# Antibody mutations against a sterol-binding protein

The surface this antibody covers is largely helical and nonpolar, with exposed methionines and a phenylalanine beside a recess lined by aliphatic side chains. It belongs to a sterol-binding protein from Hyphomonas pacifica.

Target sequence: MDLAELTAKADSAVEPGGDFTKKVKFDFGDVGKLFIDGAAGKADNSDGDADATIKVTWDDFVKIAQGAMDPTMAFMQGKLKVEGDMSVAMQLQSLMKKFA

Starting antibody Fv: VH: QVQLVQSGAEVKKPGASVKVSCKASGYIFTYYITNWVRQATGQGLEWMGGMLEPRDLIGYAQKFQGRVTMTTNTAISTAYMELSSLRSEDTAVYYCVRERFNLWSLKDKEEVEPWGQGTLVTVSS VL: QSVLTQPPSASGTPGQRVTISCSGSSSNIRYGFVSWYQQLPGTAPKLLIYSNDNRPSGVPDRFSGSKSGTSASLAIGGLQSEDEADYYCAALFFSLQLFRVFGGGTRLTVL

A model of the two together, with the target as the first chain:
């Protein structure tokens, strides 16, 4: 799975009026970004303002999405960093299940 | 078994400070929030603050901001809550509570949320 | 300031099903994690429900939690005399910092 495939999955998974209404940005460094507008029900690769930014390498993100790495452990080890509203990270559980 | 044991009851004068300790035994918690909650006689539960270790994410209730300090000594599995400038309305039982922190966890684990036995702090002249 | 609202009292007879409501907001209930506590007189509170609808080991399945929008509910089926206690909802959430709030409590009387 590459970033383009993930972005298409995220765009299909996020619906207007669904449970996730925040703006979140995943920053994979040189690989790129995934921007999710929960209220609009859209995802793209823009570098917009978000309620929270999740900084993680692409390889670590893939491991987390596959269930091979625990996101709480990654956060505590500094492999995953959250900038902005920490509560957005706590709302991602159902969305992350859709990326599997 | 996880058990939280708090320091003993204290009697303080108005204007003093109190520091209550909370020692965990039976398991070392590395991904938890330690909360402090108080309850005056005949009243409800009142959250004072909490700390997520080791990321130093601390939240204090607005009512106690500036008077409460929460710290830990991980070498002895002990959390501390210090409340300064005590008044008679601070007379209460003070509880420590540990709860698991789960950043978007995809796995539901059985939760054990131990409470300490409570520490009565009496503020009187 | 975030506040969780519970009815101050509830009652039922043995064998009945009683529900206790807890009203909050998007930031504390909708996007947070709700828990419920039972407090018997003279004791520390005991966790009944965590993460909205999960029971700890040792809590009977007649206790159940649910959450919809900005409200949460504790249901007690097959009411028993030992269920007479104070019940608190609580929510864990983040808004620039860690927050936990409690409802004002509901005194349940078993008639």
């Amino acid at each position: 799975m590459d970033l383009a495939e993930l972005t298409a999955k995220a765009d299909s998974a996020v619906e207007p009026g669904g449970d996730f209404t925040k703006k979140v940005k995943f920053d994979f460094g040189d690989v790129g970004k995934l921007f999710i507008d929960g209220a609009a029900g859209k995802a793209d690769n823009s570098d917009g303002d978000a309620d929270a930014t999740i900084k993680v390498t692409w390889d670590d993100f893939v491991k987390i999405a596959q269930g091979a790495m625990d996101p709480t452990m990654a956060f505590m080890q500094g492999k995953l960093k959250v900038e902005g509203d920490m509560s957005v990270a706590m709302q991602l559980q159902s969305l992350m299940k859709k990326f599997a | 078994q996880v058990q939280l044991v708090q320091s003993g009851a204290e009697v303080k004068k108005p204007g003093a400070s109190v520091k209550v300790s909370c020692k965990a035994s039976g398991y070392i918690f590395t991904y938890y929030i330690t909360n402090w909650v108080r309850q005056a006689t005949g009243q409800g539960l009142e959250w004072m603050g909490g700390m997520l270790e080791p990321r130093d994410l601390i939240g204090y209730a607005q009512k106690f901001q500036g008077r409460v300090t929460m710290t830990t000594n991980t070498a002895i599995s002990t959390a501390y809550m210090e409340l300064s400038s005590l008044r008679s309305e601070d007379t209460a039982v003070y509880y420590c509570v540990r709860e698991r922190f789960n950043l978007w966890s995809l796995k539901d684990k059985e939760e054990v949320e131990p409470w300490g036995q409570g520490t009565l702090v009496t503020v009187s002249s | 300031q975030s506040v969780l609202t519970q009815p101050p009292s509830a009652s039922g007879t043995p064998g009945q099903r009683v529900t206790i409501s807890c009203s909050g907001s998007s930031s504390n209930i909708r996007y947070g994690f709700v828990s419920w506590y039972q407090q018997l007189p003279g004791t520390a509170p005991k966790l009944l429900i965590y993460s909205n609808d999960n029971r700890p080991s040792g809590v009977p399945d007649r206790f159940s939690g649910s959450k919809s929008g900005t409200s949460a509910s504790l249901a007690i089926g097959g009411l028993q005399s030992e269920d007479e206690a104070d019940y608190y909802c609580a929510a864990l959430f983040f808004s620039l910092q860690l927050f936990r709030v409690f409802g004002g409590g509901t005194r349940l009387t078993v008639l």

Heavy- and light-chain residues carry the prefixes H: and L:, target residues carry none, and numbering is sequential along each chain. At the start, CDR-H3 lies across T72 and F75 and reaches toward I54 and L80, while CDR-H1 and CDR-H2 meet M76 and the light chain covers M86 to Q91.

Each variant is made from and compared with the parent, the best design up to that point. All structures and binding effects here come from computation, not experiment.

## H:Y31R, H:R55I and H:L103M

Predicted affinity falls with these three mutations. In the parent, H:Y31 (CDR-H1) rests on T72, M73 and M76, H:R55 (CDR-H2) on F75 and M76, and H:L103 (CDR-H3) on T72, F75 and A89. The variant cannot be placed reliably on the target. Disturbing so much of one patch may be the cause, but no single mutation can be blamed.

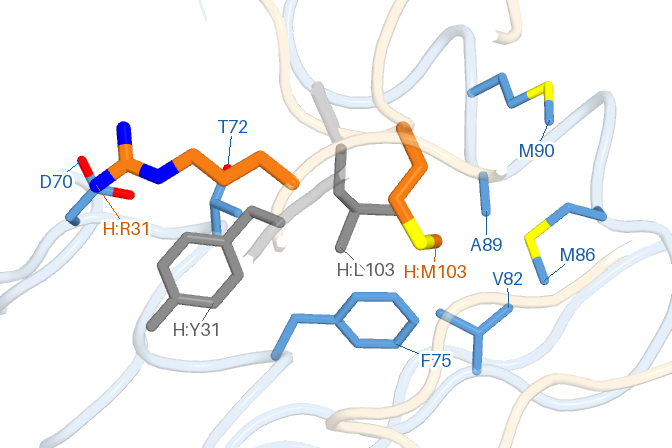
H:L103M and H:Y31R near target T72, F75 and M90, with old side chains in gray, new ones in orange and target residues in blue. Throughout, dashed lines are the polar contacts of just the one model drawn; some don't hold up in repeat predictions, and the text doesn't count them.

## H:S105I

Computed binding goes up sharply. The CDR-H3 serine only grazes Q93, whereas isoleucine lies against it and forms a backbone hydrogen bond to it. Nearby, H:L106 gains contact with P71 and K97, and H:K109 forms a salt bridge with D70. The larger, nonpolar side chain probably helps seat the whole loop. This variant becomes the parent.

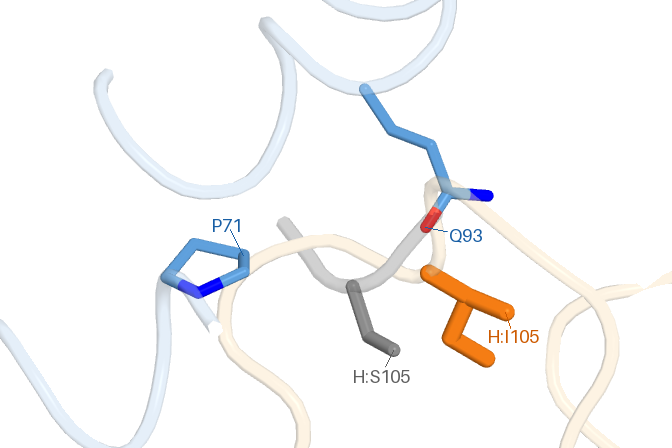
H:S105I beside target P71 and Q93.

## L:L92F

This CDR-L3 variant is a better predicted binder. Leucine hardly reaches M90, but phenylalanine presses against it, and aromatic rings generally pair well with methionine's polarizable sulfur. In CDR-L1, L:R30 gains a salt bridge with D19, and L:Y31 moves its hydrogen bond from T21 to the D19 backbone. The mutation is carried forward.

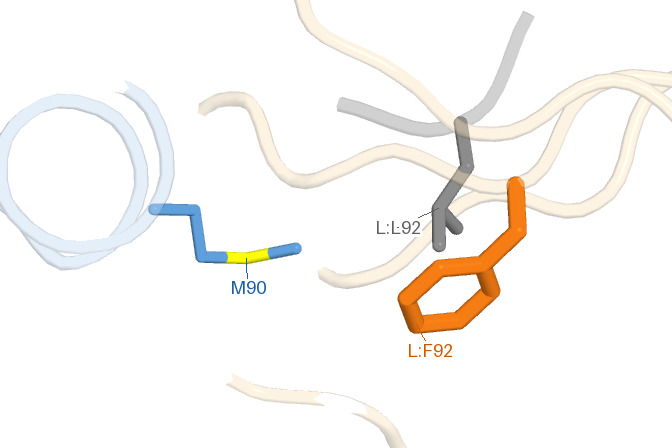
L:L92F beside target M90.

## L:F92Y

Adding a hydroxyl to the same ring makes predicted affinity fall. Tyrosine does not hold the contact with M90, and L:F94 loses S87. The polar group may be hard to accommodate here, displacing the ring. Phenylalanine stays.

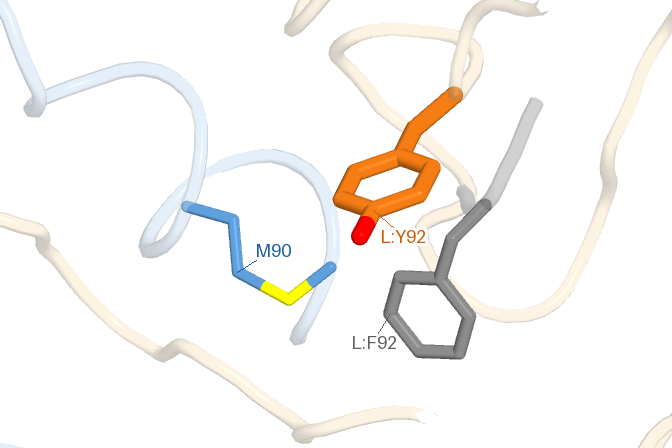
L:F92Y with target M90.

## H:P54G, H:R55K and H:K107R

Together, these mutations make computed binding go up. In CDR-H2, glycine brushes M76, which proline in the parent does not consistently touch. Lysine covers F75 and M76 as arginine did, but hydrogen-bonds to the backbone of F75 instead of M76.

In CDR-H3, H:K107 only skims G67, while arginine lies against it and hydrogen-bonds to the backbone of A65 and Q66. Exposed carbonyls at a helix end suit a guanidinium group, although its share of the gain cannot be separated. All three mutations enter the parent.

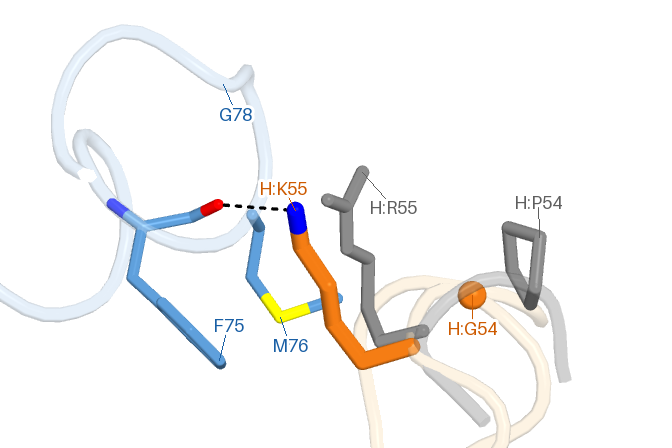
H:R55K and H:P54G near target F75, M76 and G78.

## H:K55R, H:I105N and L:Y31K

The result is a much poorer predicted binder. H:R55 keeps lysine's contacts, and H:N105 keeps the backbone bond to Q93. L:K31 trades tyrosine's bond to D19 and its packing against Q91 for a salt bridge with D85 and a backbone bond to Q91. L:R30 also loses D19. The drop could reflect that loss or the polar side chain at H:105, and new salt bridges do not ensure a gain.

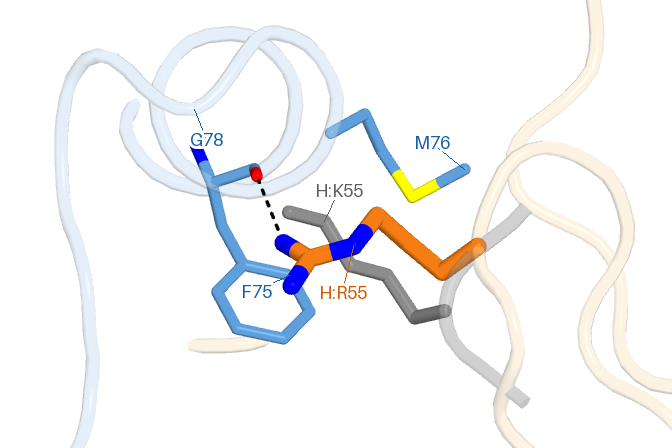
H:K55R near target F75, M76 and G78.

## H:I105P

Predicted affinity falls with proline. It touches Q93, but isoleucine's backbone hydrogen bond is gone, and neighboring H:W104 loses M90. Proline has no amide hydrogen and restricts the backbone, either of which could unsettle the loop.

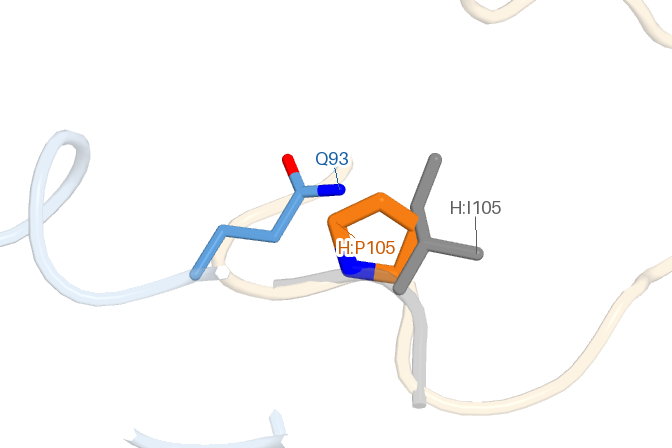
H:I105P beside target Q93.

## H:T30I

Computed binding is essentially unchanged. Threonine and isoleucine both make only glancing contact with M76, so this CDR-H1 position seems too peripheral for added nonpolar surface to help. The parent keeps threonine.

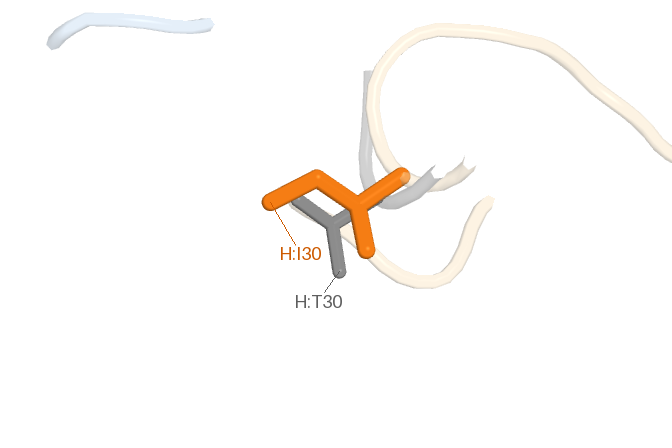
H:T30I, with no target residue close enough to be drawn.

## H:I105T

With threonine, computed binding goes down steeply. It touches Q93 without isoleucine's backbone bond, while H:L106 loses M96 and K97 and H:R107 loses its packing against G67. Both residues are β-branched, so branching is not enough. Isoleucine's size and nonpolar character probably help position the residues that follow.

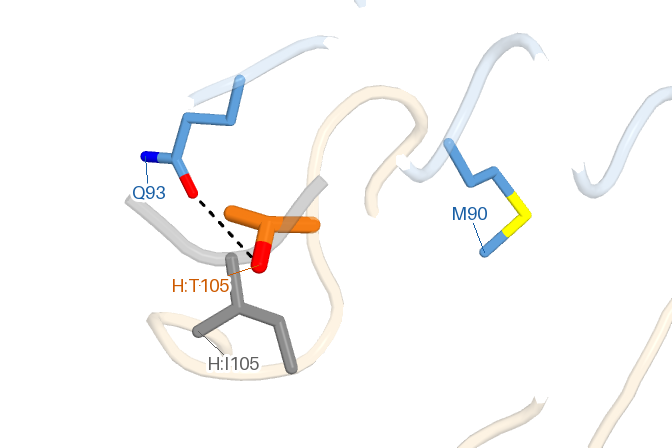
H:I105T near target M90 and Q93, with the old binder laid onto the new pose.

## H:T30L, H:I105R and H:R107I

This combination is a poorer predicted binder. H:L30 drifts out of its light contact with M76, and H:R105 retains the backbone bond to Q93. H:I107 has no side-chain donor to replace arginine's bonds to A65 and Q66, and it also leaves G67. That is a plausible cause, though the charge at H:105 may contribute.

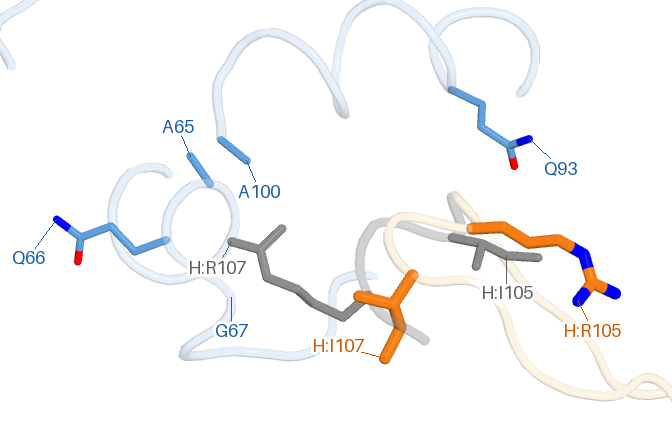
H:R107I and H:I105R near target A65, Q66, G67 and Q93.

## L:F33S

Predicted affinity holds about level. The CDR-L1 phenylalanine lies against Q93, and serine gives up that contact. The L:R30 salt bridge with D19 disappears too, suggesting that neither interaction is essential. The parent is retained.

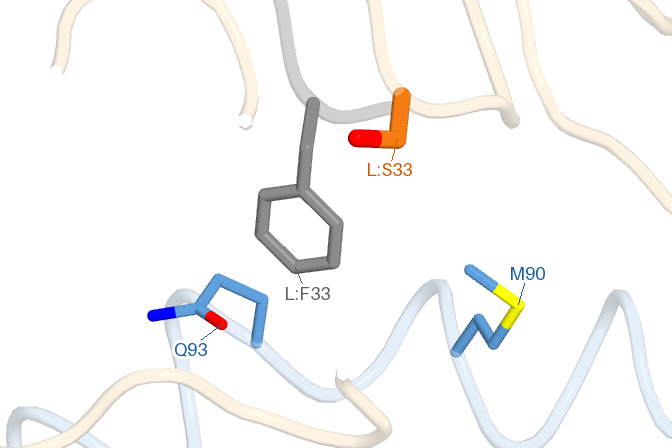
L:F33S near target M90 and Q93.

## H:W104H

Histidine here gives a far poorer predicted binder. The CDR-H3 tryptophan fills the recess among I54, P71, L80, M90, L92, Q93 and M96 and hydrogen-bonds to the A89 backbone. The variant has no dependable modelled position on the target. A smaller, more polar ring presumably cannot replace the indole as an anchor.

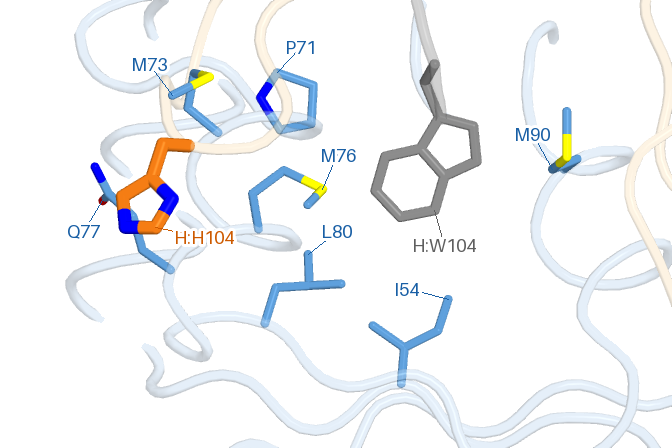
H:W104H near target I54, P71, L80 and M90, with the variant laid onto the earlier design's pose.

## H:L103V

Predicted affinity falls a long way, and the modelled complex becomes uncertain. Leucine's one steady contact in the parent is a backbone hydrogen bond to T72, which valine could in principle make, so the contacts do not explain the loss. Leucine's shape may support the loop beside H:W104, which would also fit the earlier methionine variant.

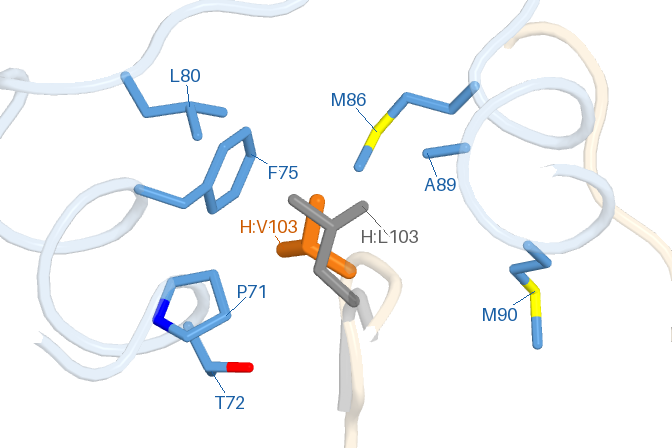
H:L103V near target T72, F75, A89 and M90.

## H:N102D

Computed binding goes down. Asparagine and aspartate at this CDR-H3 position both touch T72 and M90 only lightly, so direct contacts offer little explanation. A negative charge without a partner may be costly so near a nonpolar surface.

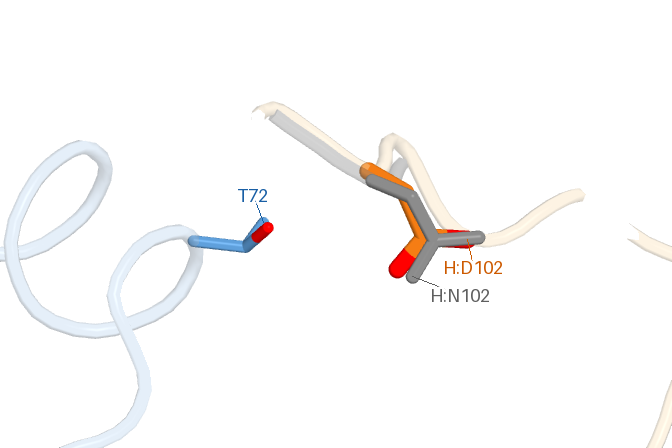
H:N102D beside target T72.

## H:K55Y

Tyrosine makes predicted affinity fall sharply, leaving no trustworthy model of the complex. Lysine lays its flexible chain along F75 and M76 and donates a hydrogen bond to the F75 backbone. A rigid, uncharged ring probably cannot do both, whereas arginine can.

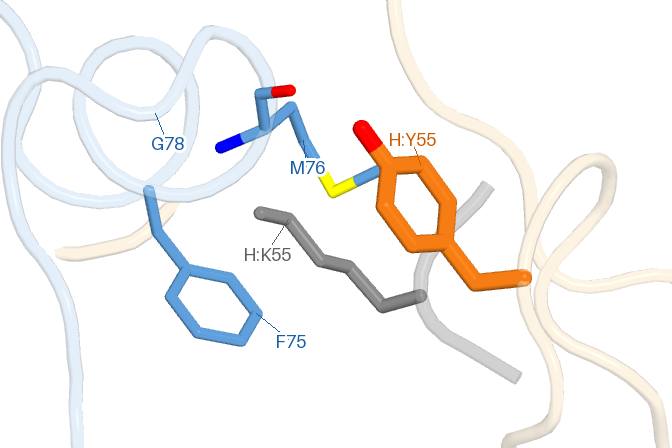
H:K55Y near target F75, M76 and G78, with the variant laid onto the earlier design's pose.

## H:G54R, H:I105L and H:L106F

Computed binding stays roughly where it was. Where glycine brushed M76, H:R54 lies against it and bonds to its backbone. H:L105 keeps the backbone bond to Q93 and adds packing. H:F106 retains P71 but exchanges M96 and K97 for G67, M69 and D70. Elsewhere, H:R107 loses its packing against G67 and L:R30 loses D19. Gains and losses may cancel, and the parent stands.

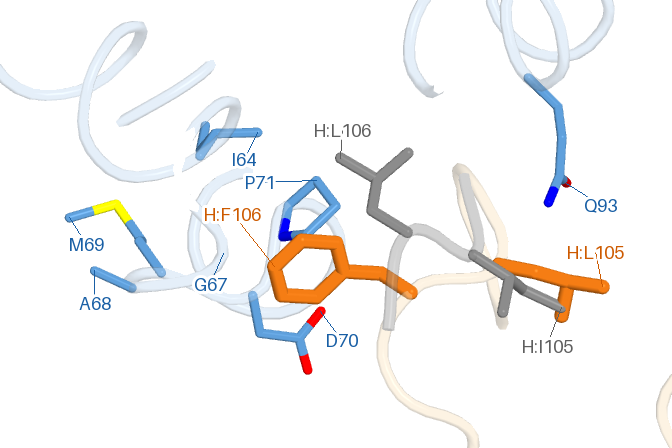
H:L106F and H:I105L near target G67, M69, D70, P71 and Q93.

## The final design

The best design carries H:P54G, H:R55K, H:S105I, H:K107R and L:L92F. It is a far better predicted binder than the starting antibody, and its interface is modelled with confidence.

Final sequence: VH: QVQLVQSGAEVKKPGASVKVSCKASGYIFTYYITNWVRQATGQGLEWMGGMLEGKDLIGYAQKFQGRVTMTTNTAISTAYMELSSLRSEDTAVYYCVRERFNLWILRDKEEVEPWGQGTLVTVSS VL: QSVLTQPPSASGTPGQRVTISCSGSSSNIRYGFVSWYQQLPGTAPKLLIYSNDNRPSGVPDRFSGSKSGTSASLAIGGLQSEDEADYYCAAFFFSLQLFRVFGGGTRLTVL

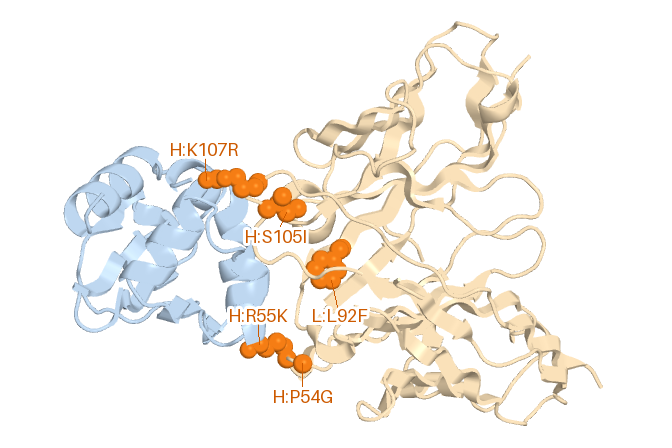
The whole final complex, with the target pale blue, the binder pale orange and side chains that differ from the start as orange spheres.

## What this target wants

The predictions favor an interface centered on CDR-H3. Tryptophan at H:104 fills the nonpolar recess, flanked by leucine at H:103 and isoleucine at H:105, whose backbones bond to T72 and Q93. Leucine may also serve at H:105, though it appears only alongside other mutations. H:F101 and phenylalanine at L:92 cover M90.

Around this core, the predictions favor long, positively charged donors: lysine or arginine at H:55 for the backbone around F75 and M76, and arginine at H:107 for that of A65 and Q66. The evidence at H:107 comes only from combined mutations. H:30 and L:33 appear more tolerant.

The changes to avoid, by these predictions, are a smaller polar ring at H:104, valine at H:103, proline or small polar residues at H:105, aspartate at H:102, and tyrosine at H:55 or L:92.